The starting design is a 75-residue minibinder set against a Rieske domain-containing protein from Paenibacillaceae. It rests on the target through a loop and its fourth helix. All structures and effects on binding described here are computed by structure prediction, and none is measured.

Target sequence: METGRFITVGNENDFLSQLGRVVQLGDREIAVFRTSDHQWFALDNQSPHPKGGPLSEAIVSGHYIYDPLYDWKIELSTGLVQAPDQGQVRVYPIRAVDGRVEVGV

Starting binder sequence: MKDEEILEAAARIYFGKKGGRGANFFDDIDENSEAYRVMAALSPEEAVREAAAKYKNSKDPRVQKLVRFLERLLQ

Predicted structure:
Amino acid sequence: METGRFITVGNENDFLSQLGRVVQLGDREIAVFRTSDHQWFALDNQSPHPKGGPLSEAIVSGHYIYDPLYDWKIELSTGLVQAPDQGQVRVYPIRAVDGRVEVGV
Amino acid sequence: MKDEEILEAAARIYFGKKGGRGANFFDDIDENSEAYRVMAALSPEEAVREAAAKYKNSKDPRVQKLVRFLERLLQ
């Protein structure tokens, strides 16, 4: 499967600072986050916890999100659940170009 | 002092004083801030309850999520 293609998922103004937003890419839901230092991150909108649940409702602080259902801390840049828990969620390339937000698939 | 700073400080106080699995949660906040000093004077449950109650009527979407997050810690 080819990677590196970017698909427009919205305008920059659709994404509030430090809030998650769900976008659809085919049959996949992706949670998009914008940090207070103006960085963009895109992760599968599925908690890596065995019980699942959306990541879009997580609290953003710094470059981490906090899953309010399971009290997991997840690093946005890697999708890695932080110790003492374990897990990983898929991270997607993302960029803002000319006011558009684009996710790489 | 921003509303989010108080709410984040309350979360940090809760997790830091409770310890255990979430002890490193919200450890990126400034522990020299006024928000932290105010919340540090309270028990973990008091900090969370007081911060959530203070901002429960906010119209700011992130403040609303933080309030709901804190309220779940008390359940």
């Amino acid at each position: 499967m080819e990677t590196g293609r970017f698909i427009t998922v919205g305008n920059e103004n659709d994404f509030l600072s430090q809030l998650g937003r769900v976008v659809q890419l085919g049959d996949r839901e992706i949670a998009v986050f914008r940090t207070s230092d103006h960085q963009w991150f895109a992760l599968d909108n599925q908690s890596p916890h065995p019980k699942g649940g959306p990541l879009s409702e997580a609290i953003v602080s710094g470059h981490y999100i906090y899953d309010p259902l399971y009290d997991w801390k997840i690093e946005l840049s890697t999708g890695l659940v932080q110790a003492p828990d374990q897990g990983q969620v898929r991270v997607y390339p993302i960029r803002a170009v000319d006011g558009r937000v684009e996710v790489g698939v | 002092m921003k509303d989010e700073e108080i709410l984040e400080a309350a979360a940090r106080i809760y997790f830091g004083k409770k310890g255990g699995r979430g002890a490193n949660f919200f450890d990126d906040i400034d522990e020299n801030s006024e928000a932290y000093r105010v919340m540090a004077a309270l028990s973990p449950e008091e900090a969370v309850r007081e911060a959530a109650a203070k901002y429960k009527n906010s119209k700011d979407p992130r403040v609303q999520k933080l309030v709901r997050f804190l309220e779940r810690l008390l359940q």

In the binder's loop, Phe25 lies against target Tyr66, Asp71, Trp72 and Lys73, while Phe26 covers target Ile59, Ser61 and Tyr66. Binder Arg21 and Asp27 form salt bridges with target Asp85 and Lys73, respectively. From helix 4, Leu66 and Phe69 meet target Ile59, and Pro61, Arg62 and Lys65 gather around target Leu19.

## Trial 1: Asn24 and Phe69

N24V+F69Q is predicted to be severely damaging, and the model cannot place the binder reliably. Binder Asn24 had made a backbone hydrogen bond to target Lys73, and Phe69 had covered target Ile59 and Pro68. Polar glutamine probably suits that greasy patch poorly, though valine could also disturb the loop.

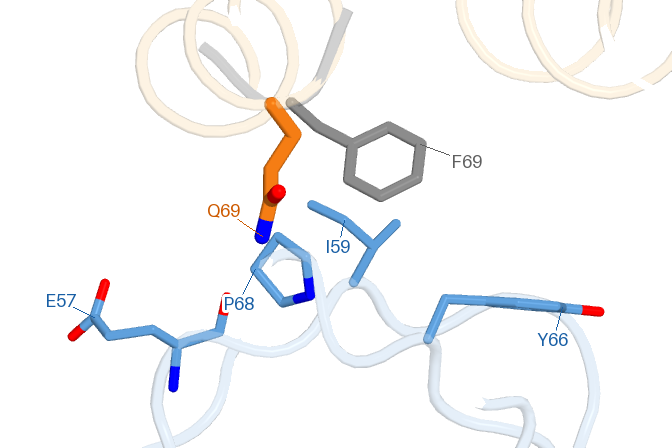
F69Q laid onto the earlier pose near target Ile59 and Pro68, with the old side chain gray, the new one orange and target residues blue. Only one of the repeated predictions is pictured each time, with dashes for its possible hydrogen bonds; the text goes by what most predictions agree on, which may be fewer bonds.

## Trial 2: Arg62 and Lys65

With R62Y+K65R, predicted binding is essentially unchanged. Binder Tyr62 keeps arginine's contacts with target Gln18, Leu19 and the Val60 backbone, adding a hydrogen bond to Gln18. Binder Arg65 trades lysine's Leu19 contact and Glu57 salt bridge for packing against Glu57 and Ile59 and a hydrogen bond to the Ser56 backbone. Gains and losses may cancel, and the starting design remains the running best.

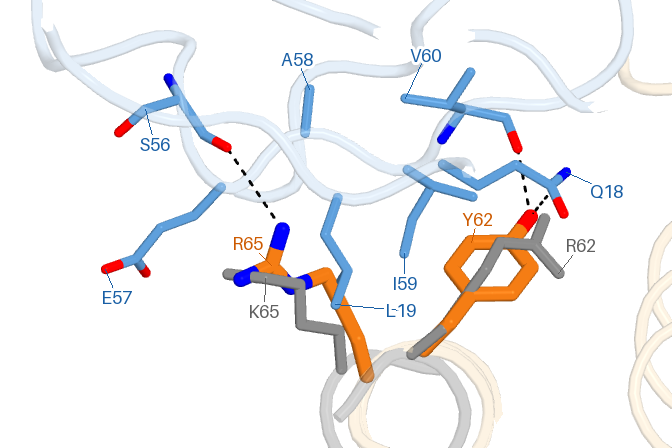
R62Y+K65R beside target Gln18, Leu19, Ser56, Glu57 and Ile59.

## Trial 3: Arg21 and Phe26

R21K+F26S is expected to reduce affinity sharply, leaving no trustworthy binding arrangement. Lysine keeps the charge that binder Arg21 offered target Asp85, but has fewer ways to hydrogen-bond. Serine gives up the ring that covered target Ile59 and Tyr66. Either loss could matter.

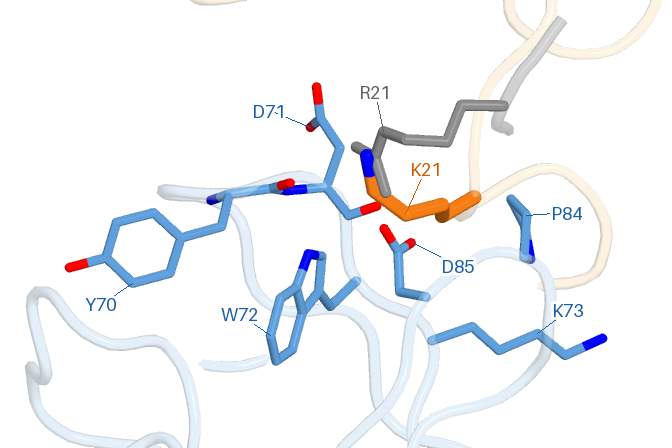
R21K laid onto the earlier pose near target Asp71, Pro84 and Asp85.

## Trial 4: Arg21

R21D reduces predicted binding. Binder Arg21 had paired with target Asp85, hydrogen-bonded to the backbone of Tyr70 and Asp71, and leaned against Asp71 and Pro84. Aspartate retains only the Pro84 contact. A short, negative side chain seems ill suited to a site with two target aspartates.

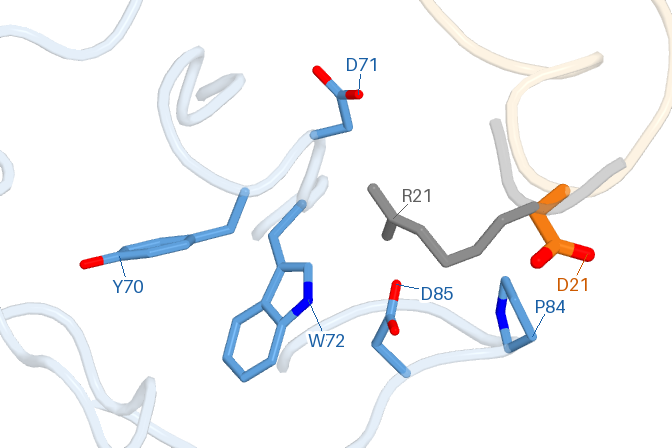
R21D beside target Tyr70, Asp71, Pro84 and Asp85.

## Trial 5: Phe26 and Arg62

F26Q+R62S is predicted to destabilize the complex greatly, and the binder's placement becomes uncertain. Glutamine removes the binder's aromatic cover over target Ile59 and Tyr66, while serine is probably too short for arginine's hydrogen bond to the target Val60 backbone. Their separate effects are unknown.

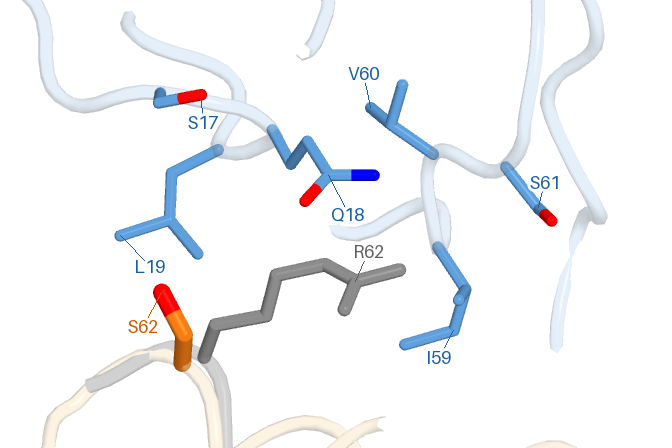
R62S laid onto the earlier pose near target Gln18, Leu19 and Val60.

## Trial 6: Ala9

A9S is predicted to be neutral. Neither residue at this helix 1 position keeps in contact with the target, which may explain the tolerance. Elsewhere, binder Asn24 and Arg72 gain hydrogen bonds and Asp28 loses one. The substitution is not kept.

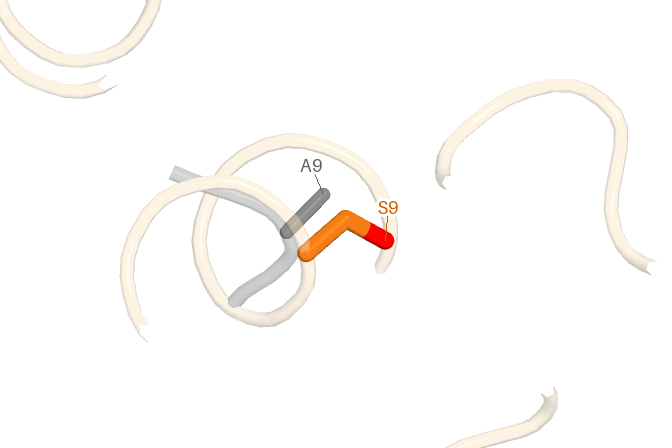
A9S, with no target residue close enough to draw.

## Trial 7: Asn24 and Phe69

N24H+F69P is predicted to be highly deleterious, with no dependable docking. Proline removes the binder ring lying over target Ile59 and Pro68, and its missing backbone NH probably disrupts helix 4. Histidine may also unsettle the loop beside target Lys73.

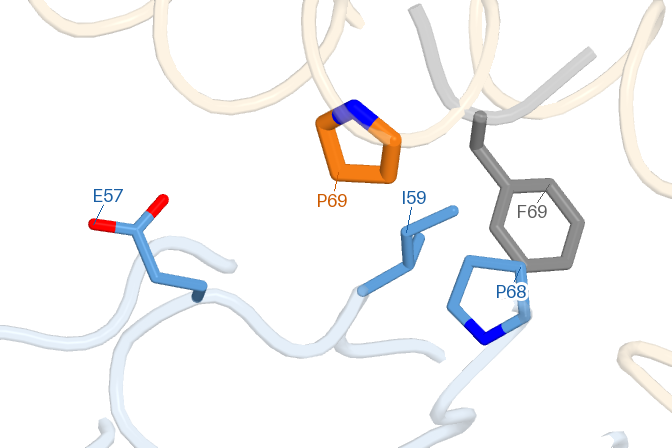
F69P near target Glu57, Ile59 and Pro68.

## Trial 8: Asp28

D28H improves predicted binding. Binder Asp28 had only a hydrogen bond to target Ser61. Histidine keeps it, settles against Ser61 and Gly62, and hydrogen-bonds to the Gly62 backbone. A flat, polar ring apparently suits these small residues by offering both packing and hydrogen bonding.

Binder Glu8 and Asn24 also gain hydrogen bonds, to target Ser61 and the Ala83 backbone respectively, while Arg21 and Leu66 each lose some packing. This variant becomes the running best.

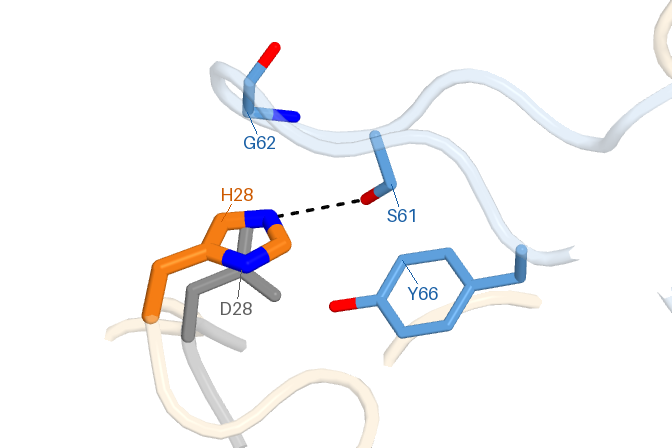
D28H beside target Ser61, Gly62 and Tyr66.

## Trial 9: Arg62 and Lys65

R62A+K65R is predicted to be advantageous. Binder Ala62 still touches target Gln18 and Leu19, without arginine's hydrogen bonds to the target backbone. Binder Arg65 gives up lysine's Leu19 contact and Glu57 salt bridge, but hydrogen-bonds to the backbone of Ser56 and Glu57, a role suited to its several donors.

K65R also appeared in the neutral trial 2, with a different partner and background, so neither substitution can claim the gain alone. Both are carried forward.

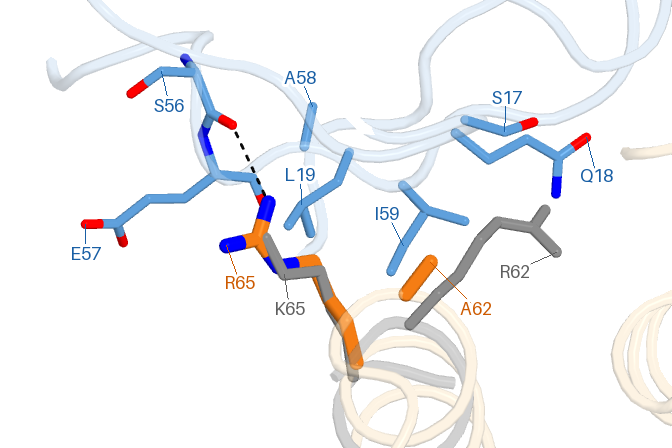
R62A+K65R beside target Gln18, Leu19, Ser56, Glu57 and Ile59.

## Trial 10: Gly16, Arg21 and His28

G16Y+R21D+H28E greatly reduces predicted binding, and the model finds no convincing complex. R21D, already unfavorable alone, removes the salt bridge to target Asp85. Glutamate replaces the ring against target Ser61 and Gly62, and tyrosine adds bulk to helix 1 where glycine had no lasting target contact.

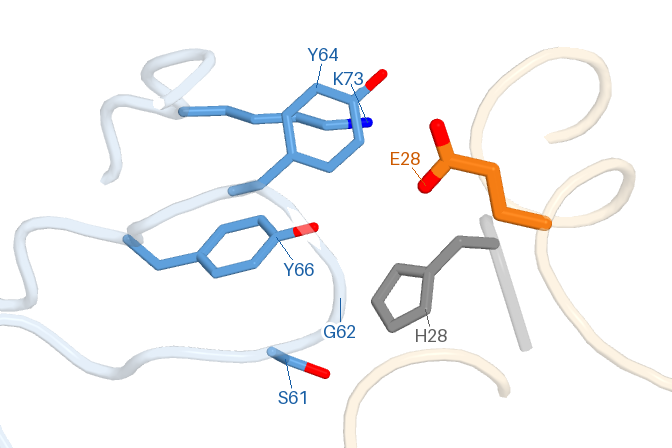
H28E laid onto the earlier pose near target Ser61, Gly62 and Tyr66.

## Trial 11: Glu8, Asn24 and Ala62

E8L+N24L+A62L is predicted to be very damaging. Binder Leu8 loses glutamate's hold on target Ser61. Leu24 only grazes target Lys73, without asparagine's bonds to Lys73 and Ala83, and Leu62 touches Gln18 but no longer Leu19. Binder Phe25 shifts its contacts and Phe26 loses its backbone bond to target Tyr66, suggesting that the loop sits less well.

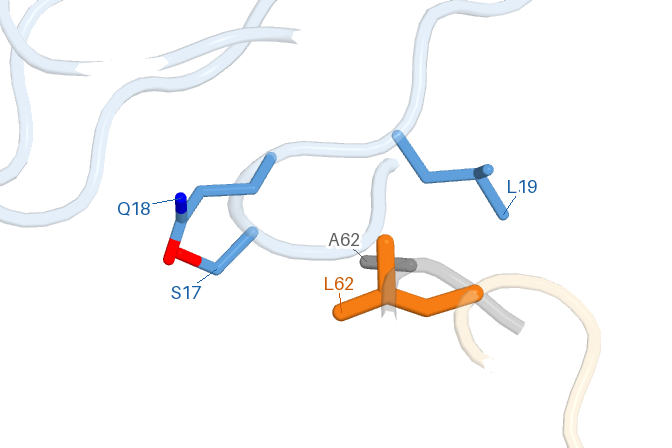
A62L beside target Ser17, Gln18 and Leu19.

## Trial 12: Glu4 and Val63

E4T+V63A is expected to enhance affinity. Binder Glu4 only brushed target Gln18, whereas threonine rests against it and forms a hydrogen bond, a natural match for an amide. Binder position 63 makes no persistent target contact before or after. Thr4 is the visible explanation, but an indirect effect of Ala63 is possible. Both join the running best.

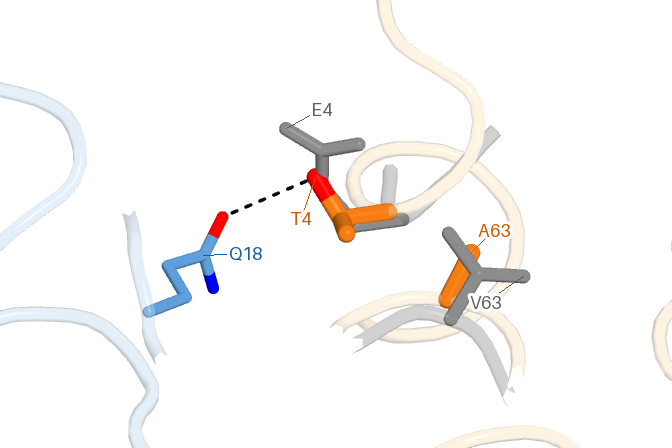
E4T+V63A, with target Gln18 drawn.

## Trial 13: Phe25, Val38 and Gln64

F25Y+V38A+Q64R is predicted to be beneficial. Binder Tyr25 keeps phenylalanine's packing against target Tyr66, Asp71 and Lys73 and, now carrying a hydroxyl, hydrogen-bonds to the Asp71 backbone. Binder Arg21 loses its own bond to that backbone but gains contact with target Pro84. Positions 38 and 64 have no steady target partners, so tyrosine is a plausible but unproven source of the gain. All three are kept.

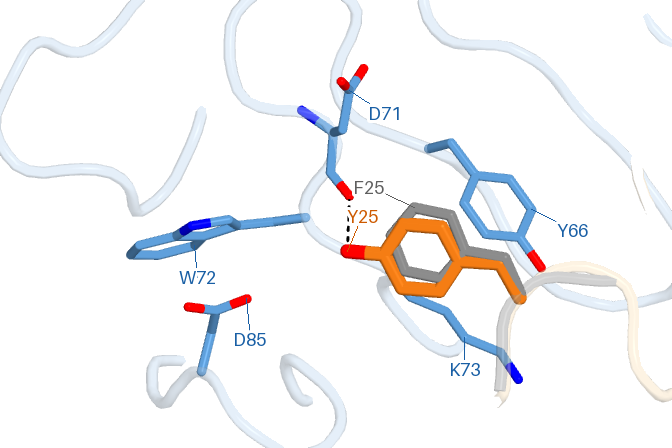
F25Y beside target Tyr66, Asp71, Trp72 and Lys73.

## Trial 14: Phe26 and Ala62

With F26I+A62G, predicted binding falls steeply and the binder's position is unresolved. Isoleucine is hydrophobic but lacks the flat face that binder Phe26 laid over target Ile59, Ser61 and Tyr66. Glycine removes the methyl group beside target Gln18 and Leu19 and may loosen helix 4.

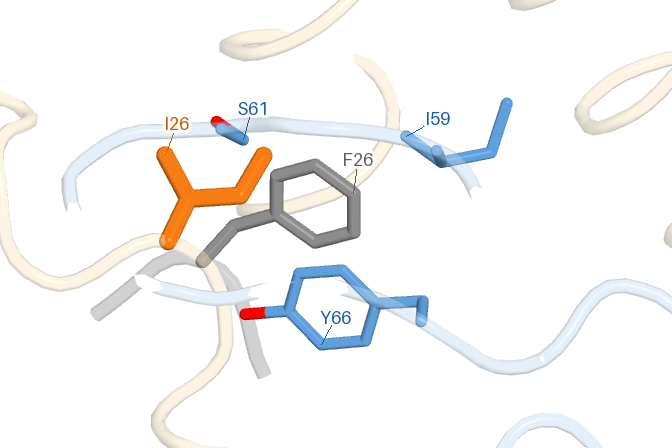
F26I laid onto the earlier pose near target Ile59, Ser61 and Tyr66.

## Trial 15: Leu66

L66I is predicted to destabilize the complex severely, with no credible placement. Binder Leu66 touches only target Ile59, which hardly explains so large an effect. Isoleucine branches closer to the backbone and may fit less comfortably within helix 4 or against the binder's core.

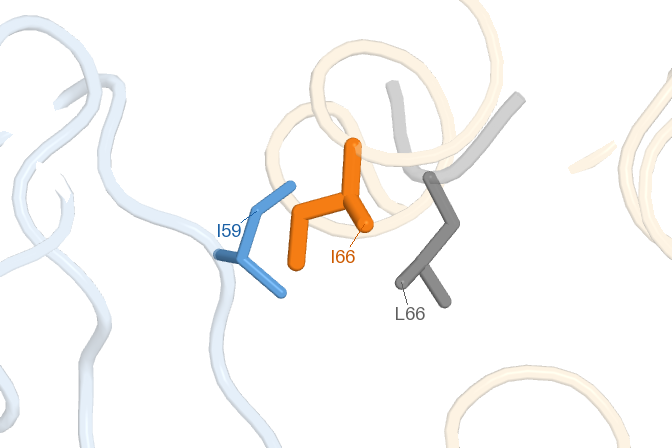
L66I laid onto the earlier pose near target Ile59.

## Trial 16: Tyr25 and Leu66

Y25R+L66P is predicted to be strongly deleterious. The binder docks differently: Arg25 leaves tyrosine's site at target Tyr66, Asp71 and Lys73 for a salt bridge with Glu57, and Pro66 meets target Pro68 instead of Ile59. The new contacts apparently cannot make up for a lost ring and a probable break in helix 4.

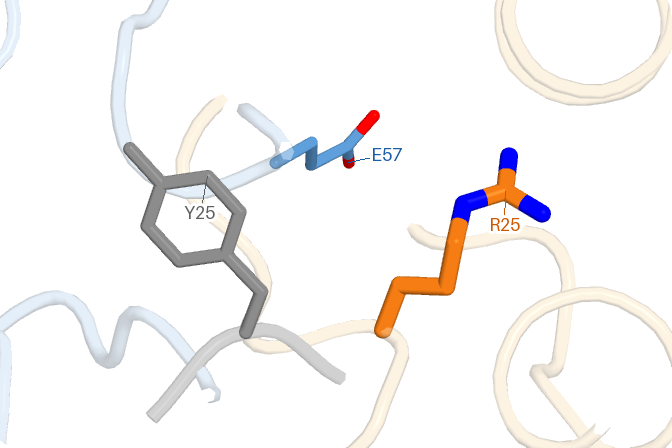
Y25R near target Glu57, with the old binder laid onto the new pose.

## Trial 17: Asn24 and Tyr25

N24T+Y25L is expected to reduce affinity drastically, and no reliable complex emerges. Threonine may alter the loop shape that let binder Asn24 bond to target Lys73 and Ala83. Leucine has neither tyrosine's ring for target Tyr66 nor its hydroxyl for the Asp71 backbone.

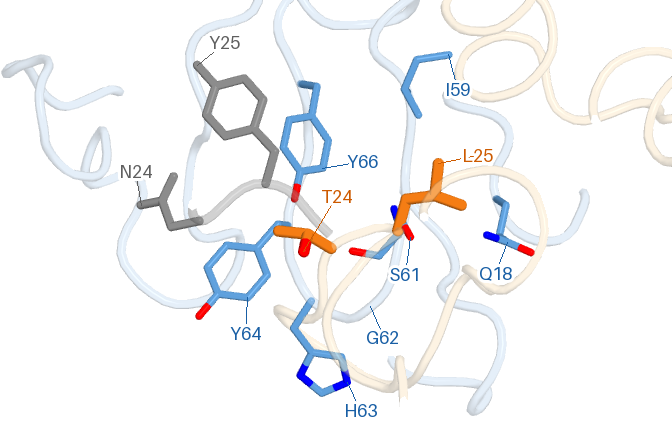
N24T+Y25L laid onto the earlier pose near target Ser61, Gly62 and Tyr66.

## The resulting design

The overall best comes from trial 13 and carries E4T+F25Y+D28H+V38A+R62A+V63A+Q64R+K65R. Its predicted binding is greatly improved over the start, and its interface is modelled with confidence.

Final binder sequence: MKDTEILEAAARIYFGKKGGRGANYFDHIDENSEAYRAMAALSPEEAVREAAAKYKNSKDPAARRLVRFLERLLQ

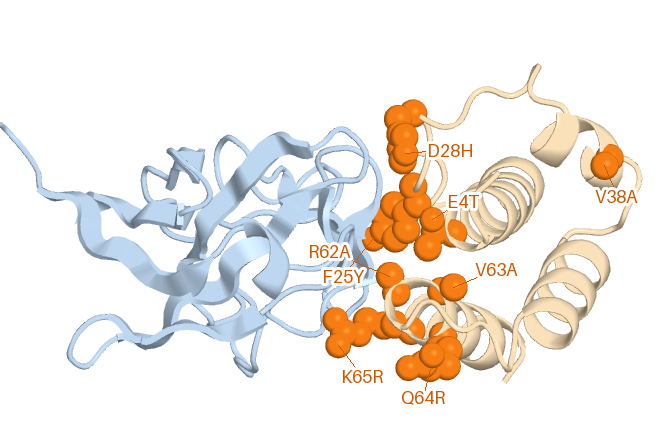
The whole final complex, with the target pale blue, the binder pale orange and side chains that differ from the start as orange spheres.

## What this target wants

The predictions favor a binder loop with aromatic rings at positions 25 and 26, covering target Ile59, Tyr66 and Lys73. They favor arginine at 21 facing target Asp85 and histidine at 28 against Ser61 and Gly62, both supported by single substitutions. Asn24 and Asp27 anchor the loop at target Lys73, although Asp27 is untested.

In helix 4, the favored arrangement has Leu66 and Phe69 over target Ile59, with Ala62 beside Leu19 and Arg65 reaching the Ser56 backbone. In helix 1, polar Thr4 and Glu8 engage target Gln18 and Ser61.

The clearest things to avoid are aspartate at binder position 21 and isoleucine at 66. Replacing Asn24, removing a ring at 25, 26 or 69, and introducing proline or glycine into helix 4 also accompany large predicted losses, though always alongside other substitutions.